Designing a nanobody against a Halegenticoccus DUF7344 protein

The target is a DUF7344 domain-containing protein from Halegenticoccus.

Target sequence: MAAENSELSGRDEVNDVSELLSNPRRQYVVEALDASDGDSVELAALVDDVRELEAADSGGVTDDRTAVALELHHVHLPKLADIGVATYDADRKRVTPDRTRVADLLRAAKEAYRLLSSDA

Starting nanobody, numbered sequentially: QVQLVESGGGLVQPGGRLRLSCAASGFISSIELMQWYRQSPGTERELVAAILRRDGGTDYGDSVKGRFTISRDNAKTTVYLEMNSLKPEDTATYYCSALTDSGNYWGRGTQVTVSS

The two are predicted to dock like this:
């Protein structure tokens, strides 16, 4: 089966990858969702996972927990919902990832990063 | 890019009040969220308050709920922090932050000192 999506979804995938790659924290959110288990994830658990990923890349430094939670709740999760990566129930603070979509987007983003890194 | 300038800090007695201002300039249309943080020496930076640019929704850190109010002017270029019932524990440098799609911008900070 071709690695490329259908022709109609190819442009949508490029736009979705650009949206994801434009903010490092949003990338960590998608990575944390990909690694999560179960049908849905609580915002609080997702915040902890994102903070762990950020700390690992920054030598142990990350923003305070409330600040990360606020950004995810108000900015990143709504944007990810707009591009179909997850459903966010803001009242219950629960995220239901589309796991096929999450995996596909991460794969596309990693390939884009590889191509940018290999052009010397 | 976005530039942020805080003002309104100072020395105040416990129980007093202050109003901080944060004026934004530059590519302000890229701002999605405006925030106030604070930090005392030797501590982590703590979120104080936030306001969404799009619909004006607000959120607060637990330690200041009911005492502090974040607001903005009609032009959405200036954000305020009304600080009431101030305590010595509120002594800190207060920073304004603007979240854009590409990351955060920070001001230089303004000092608030609540003397005992």
């Amino acid at each position: 089966m071709a690695a490329e999506n259908s022709e109609l979804s190819g442009r949508d995938e490029v736009n979705d990858v650009s949206e994801l790659l434009s903010n490092p924290r949003r990338q960590y959110v998608v990575e944390a969702l990909d690694a999560s288990d179960g049908d849905s994830v609580e915002l609080a658990a997702l915040v902890d996972d994102v903070r762990e990923l950020e700390a690992a890349d920054s030598g142990g430094v990350t923003d305070d927990r409330t600040a990360v939670a606020l950004e995810l709740h108000h900015v990143h999760l709504p944007k990810l919902a707009d591009i179909g990566v997850a459903t966010y129930d803001a009242d219950r603070k629960r995220v239901t990832p589309d796991r096929t979509r999450v995996a596909d987007l991460l794969r596309a983003a990693k390939e884009a990063y590889r191509l940018l890194s290999s052009d010397a | 890019q976005v530039q942020l300038v805080e003002s309104g800090g100072g020395l105040v007695q416990p129980g007093g009040r202050l109003r901080l201002s944060c004026a934004a300039s530059g590519f302000i249309s890229s701002i999605e969220l405006m925030q106030w943080y604070r930090q005392s020496p030797g501590t982590e930076r703590e979120l104080v308050a936030a306001i969404l640019r799009r619909d004006g929704g607000t959120d607060y850190g637990d330690s200041v709920k009911g005492r502090f109010t974040i607001s903005r002017d009609n032009a959405k270029t200036t954000v305020y922090l009304e600080m009431n019932s101030l305590k010595p524990e509120d002594t800190a440098t207060y920073y304004c932050s603007a979240l854009t799609d590409s990351g955060n911008y920070w001001g230089r900070g303004t000092q608030v000192t609540v003397s005992s």

All structures and binding effects here are computed predictions, not measurements.

Problem. What is the expected effect of the CDR3 substitutions S102R and N104H on binding?

Solution. Likely improved, and this design becomes the parent. The start has no reliable pose, whereas now H104 lies against target E71 and hydrogen-bonds to it, while R102 grazes target S22. Neither substitution can be credited alone.

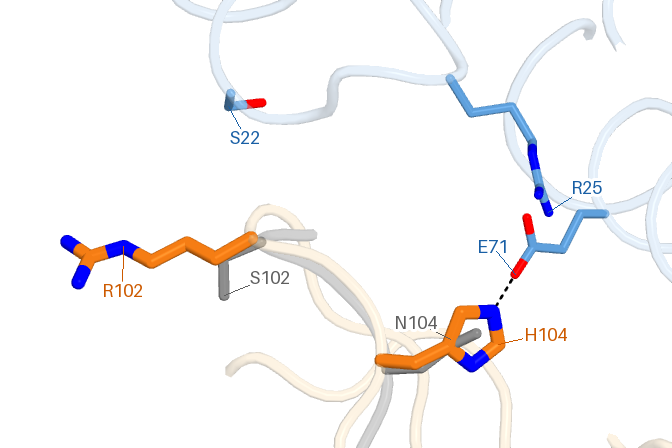
S102R and N104H near target S22, R25 and E71, with old side chains gray, new ones orange and target residues blue. Only one of the repeated predictions is pictured each time, with dashes for its possible hydrogen bonds; a bond that most other predictions lack is treated as absent in the text.

Problem. Would the parent bind better or worse with E32F (CDR1), D59E (CDR2) and T100S (CDR3)?

Solution. Far worse, the prediction suggests, with no dependable pose. Phenylalanine cannot keep E32's salt bridge to target K79, and glutamate may disturb D59's fit against target L70 and H74.

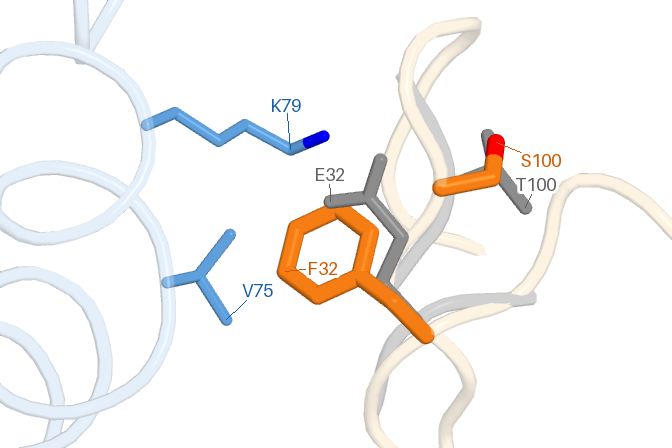
E32F and T100S overlaid on the parent's pose, near target V75 and K79.

Problem. Is the D59A variant predicted to bind more strongly?

Solution. No, far more weakly, and its placement becomes uncertain. D59 rests against target L70 and H74 and hydrogen-bonds to the histidine. Alanine is probably too small and nonpolar to substitute.

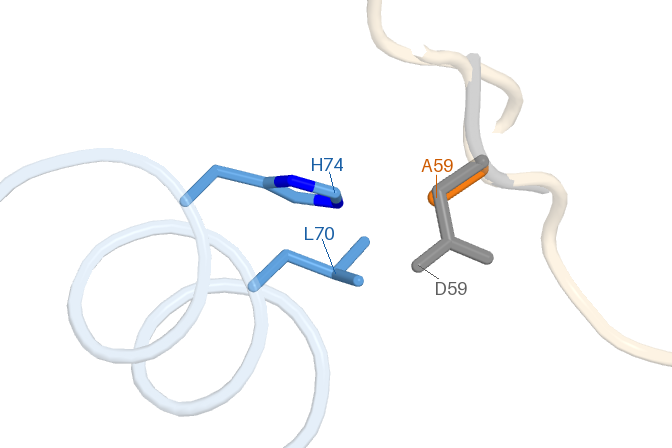
D59A overlaid on the parent's pose, near target L70 and H74.

Problem. How is E32D expected to change binding?

Solution. It likely improves greatly, and E32D is carried forward. Aspartate keeps the salt bridge to target K79 and adds contact with target V75. Binder D101 also gains a bridge to K79, though H104 loses its packing against target E71. The shorter acid may let both loops settle around the lysine.

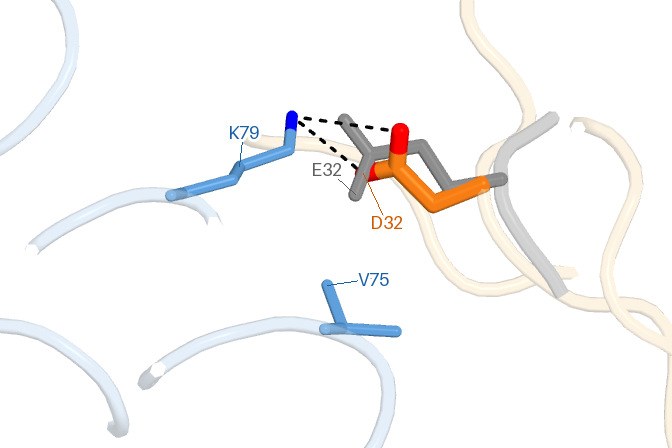
E32D beside target V75 and K79.

Problem. Would L33W (CDR1) with L99Y and D101H (CDR3) help or hurt?

Solution. They are predicted to hurt badly, leaving no credible pose. Both leucines touch target V75, where large rings may not fit. Histidine also gives up the charge that pairs D101 with target R26 and K79.

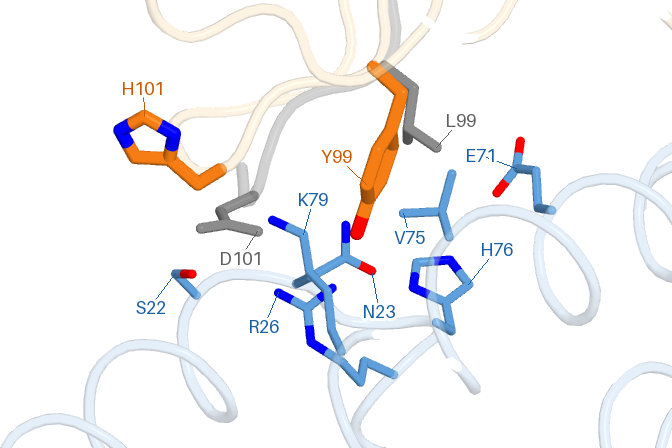
L99Y and D101H overlaid on the parent's pose, near target R26, E71, V75 and K79.

Problem. Do L33R, D59E and T100S strengthen predicted binding?

Solution. No, it appears far weaker, without a settled pose. Arginine puts charge where L33 meets nonpolar target V75. D59's hydrogen bond to target H74 and T100's backbone bond to target N23 may also suffer.

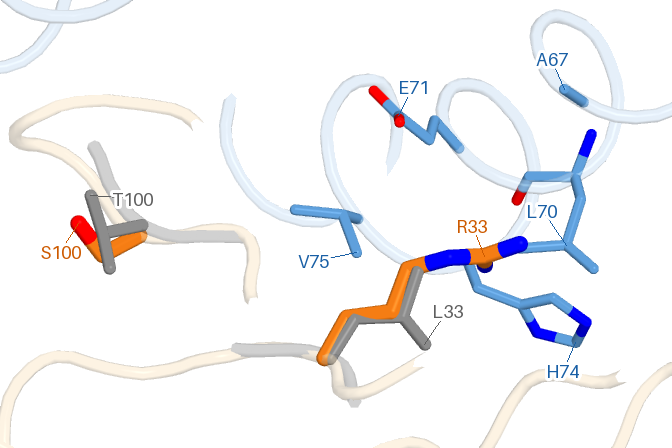
L33R and T100S overlaid on the parent's pose, near target L70, E71, H74 and V75.

Problem. What is expected of D101Y and G103Y in CDR3?

Solution. Binding is likely much impaired, and no clear pose emerges. Tyrosine cannot make D101's salt bridges, and a second ring may crowd the spot where G103 skims target N23.

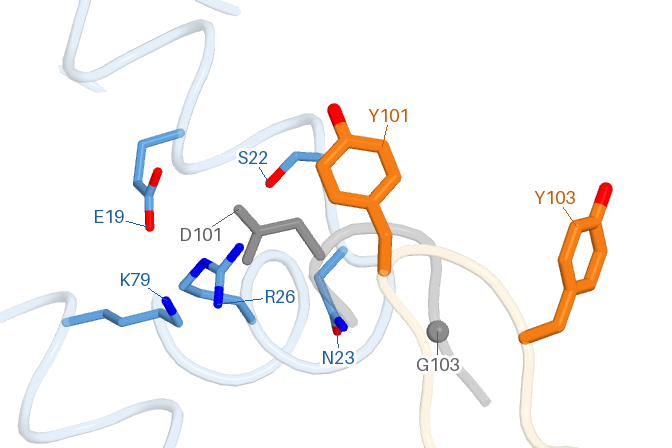
D101Y and G103Y near target N23, R26 and K79.

Problem. Would binding be better or worse after L52R in CDR2?

Solution. Far worse in the model, with no trustworthy placement. L52 leans on target H74, and a long, charged replacement seems poorly accommodated in this parent.

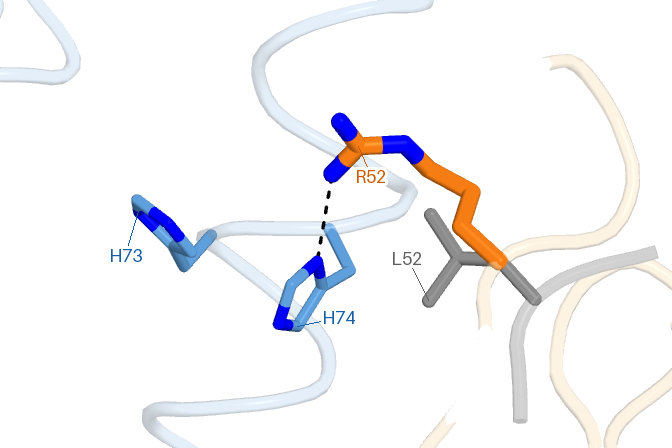
L52R beside target H73 and H74.

Problem. Is the variant with D59K, D101E and R102L predicted to bind more strongly?

Solution. No, far more weakly, and its pose is unresolved. D59K reverses the charge beside target H74, D101E lengthens the acid serving target R26 and K79, and R102L alters a marginal contact with target S22. Their effects cannot be separated.

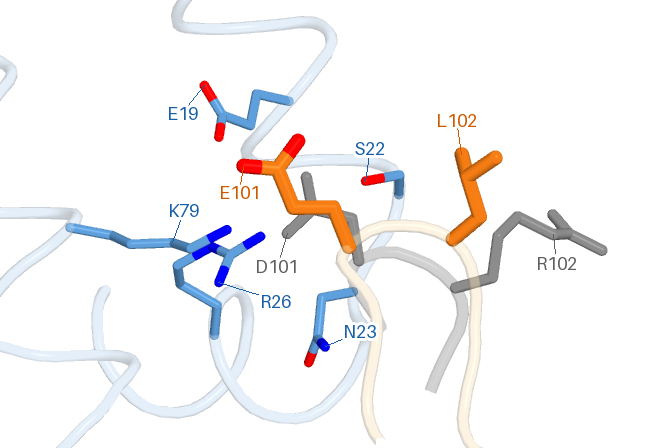
D101E and R102L overlaid on the parent's pose, near target S22, R26 and K79.

Problem. What outcome is expected from L52Q?

Solution. Likely a large loss. Glutamine trades leucine's packing on target H74 for a hydrogen bond to its backbone. Binder L33 now reaches H74, but T100 and D101 lose backbone bonds to target N23, suggesting that CDR3 is unsettled.

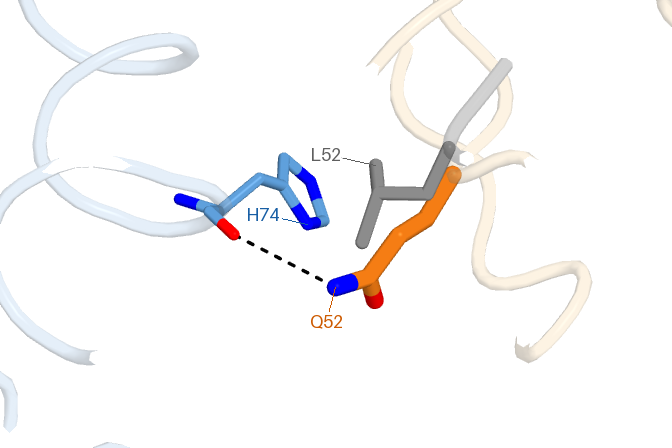
L52Q beside target H74.

Problem. Would the nanobody hold its target more or less tightly with Q35L (CDR1), R54V (CDR2) and G103A (CDR3)?

Solution. Far less tightly, by prediction, with no reliable pose. Q35 and G103 only brush target E71 and N23, and R54 has no steady partner, so the contacts explain little.

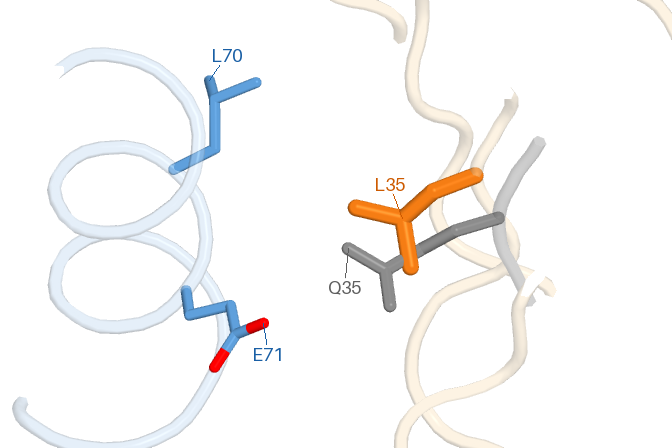
Q35L near target L70 and E71.

Problem. Do D32T and L52R together raise predicted affinity?

Solution. No, it appears lower. R52 lies against target H74 and hydrogen-bonds to it, while binder D59 loses its bond there. T32 still touches target V75 but forfeits the K79 salt bridge, a plausible cost. Binder L33 shifts from V75 to H74.

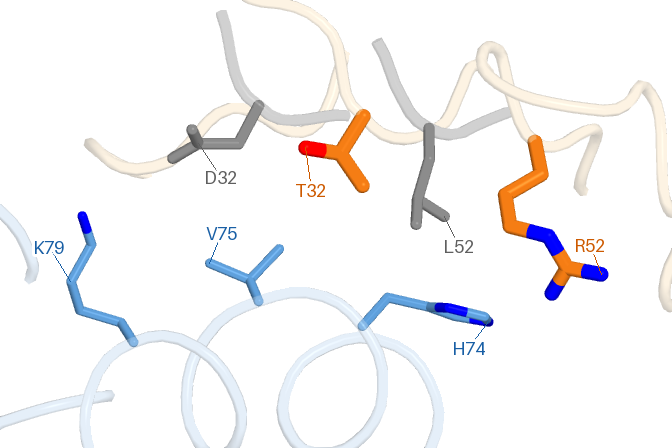
D32T and L52R near target H74, V75 and K79.

Problem. How should R54V with L99F compare with the parent?

Solution. Predicted binding falls sharply, and the pose is indeterminate. L99 nestles against target E71 and V75, where phenylalanine may be too bulky. R54V could also contribute, despite R54 having no lasting target contact.

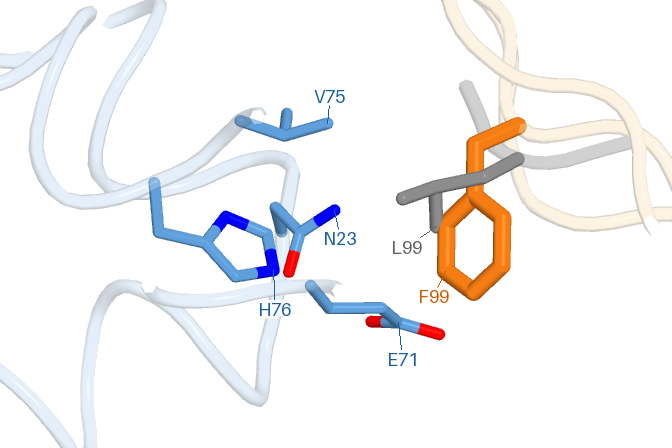
L99F overlaid on the parent's pose, near target E71, V75 and H76.

Problem. Would a variant with D32W, L33K and H104K bind better or worse?

Solution. Far worse, the model suggests, with no convincing pose. The substitutions remove an acid facing target K79, put charge beside target V75 and replace the histidine bonded to target E71.

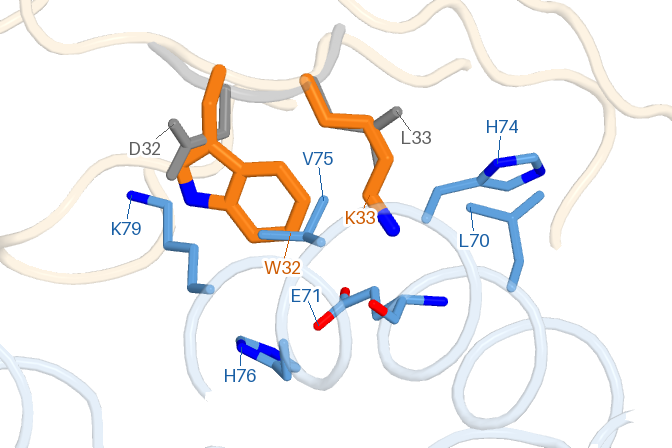
D32W and L33K overlaid on the parent's pose, near target H74, V75 and K79.

Problem. Are A50V and L52M in CDR2, with L99I, predicted to strengthen binding?

Solution. No, it appears far weaker, and placement is unreliable. All three stay hydrophobic, so shape may matter where L52 meets target H74 and L99 meets target E71 and V75. A50 has no regular target contact.

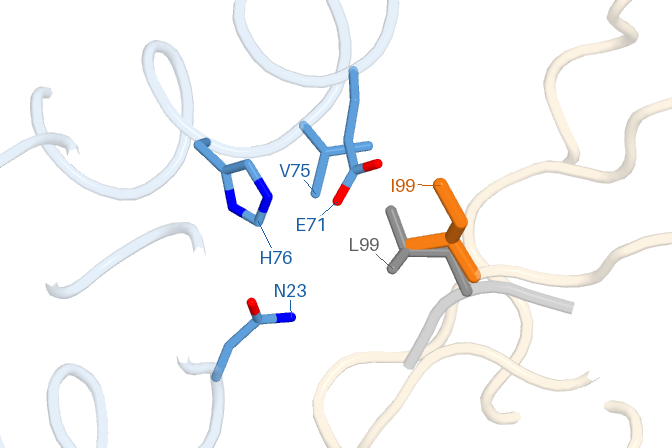
L99I near target E71, V75 and H76.

Problem. What is the expected effect of L99V with D101E?

Solution. Binding is likely much impaired. E101 keeps aspartate's contacts, including the salt bridges and the unfavorable closeness to target E19. The shorter V99 retains target E71 but loses V75, and binder L47 leaves target T66. Lost packing is a plausible cause.

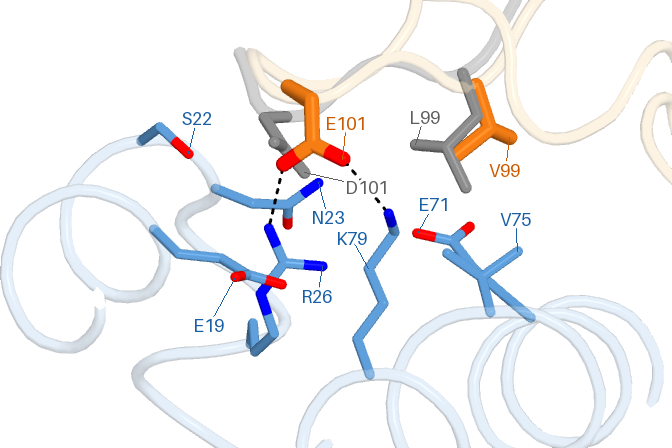
L99V and D101E near target R26, E71, V75 and K79.

Problem. Would binding be better or worse after L33M, Q35K and L52R?

Solution. Far better, as modelled, and all three are kept. M33 lies against target L70 and E71 instead of V75. Where Q35 only grazed E71, K35 forms a salt bridge and also contacts target A67. R52 rests on target H74 and hydrogen-bonds to it, while binder D59 loses that bond. In the framework, Y37 gains a hydrogen bond to target D63, and L47 trades target L70 for D64. Binder D101 no longer sits close to target E19. Since L52R alone fared poorly, the gain probably depends on one or both CDR1 changes.

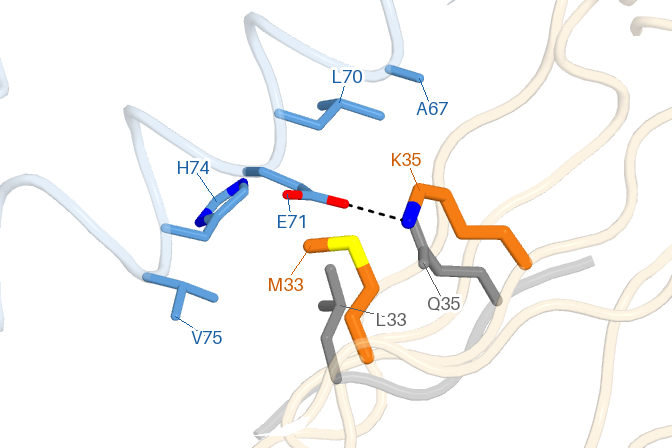
L33M and Q35K near target A67, L70, E71, H74 and V75.

This design is the overall best, with a confident modelled interface and far better predicted binding than the start.

Final sequence: QVQLVESGGGLVQPGGRLRLSCAASGFISSIDMMKWYRQSPGTERELVAAIRRRDGGTDYGDSVKGRFTISRDNAKTTVYLEMNSLKPEDTATYYCSALTDRGHYWGRGTQVTVSS

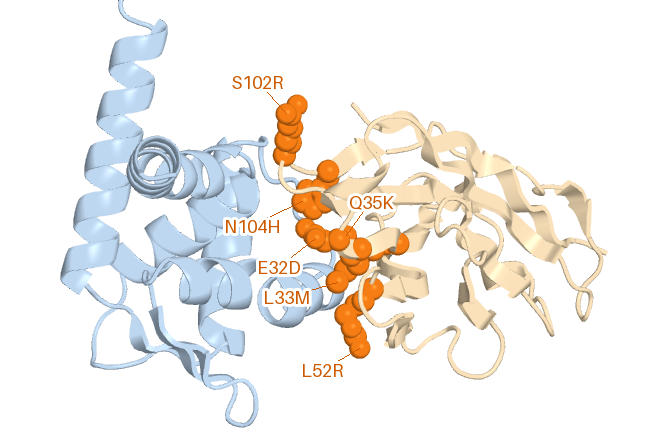
The final complex, with the target pale blue, the binder pale orange and side chains that differ from the start as orange spheres.

The predictions favor a binder that covers the target's helical face from T66 to K79. They favor a short acid at binder position 32 for target K79, and lysine at 35 and histidine at 104 around target E71. Methionine at 33 and leucine at 99 supply flexible, nonaromatic packing against target L70, E71, V75 and H76. Arginine at 52 suits target H74, but was favored only alongside M33 and K35. Binder D59 is worth keeping beside target L70, as are framework Y37 and L47 near target D63 and D64, and T100 and D101, whose backbone bonds reach target N23 and S22.

The predictions disfavor alanine at 59, glutamine at 52 and loss of the acid at 32. Rings or positive charges at 33, and any replacement tried at 99 or 101, also fared poorly, though always in combination with other substitutions.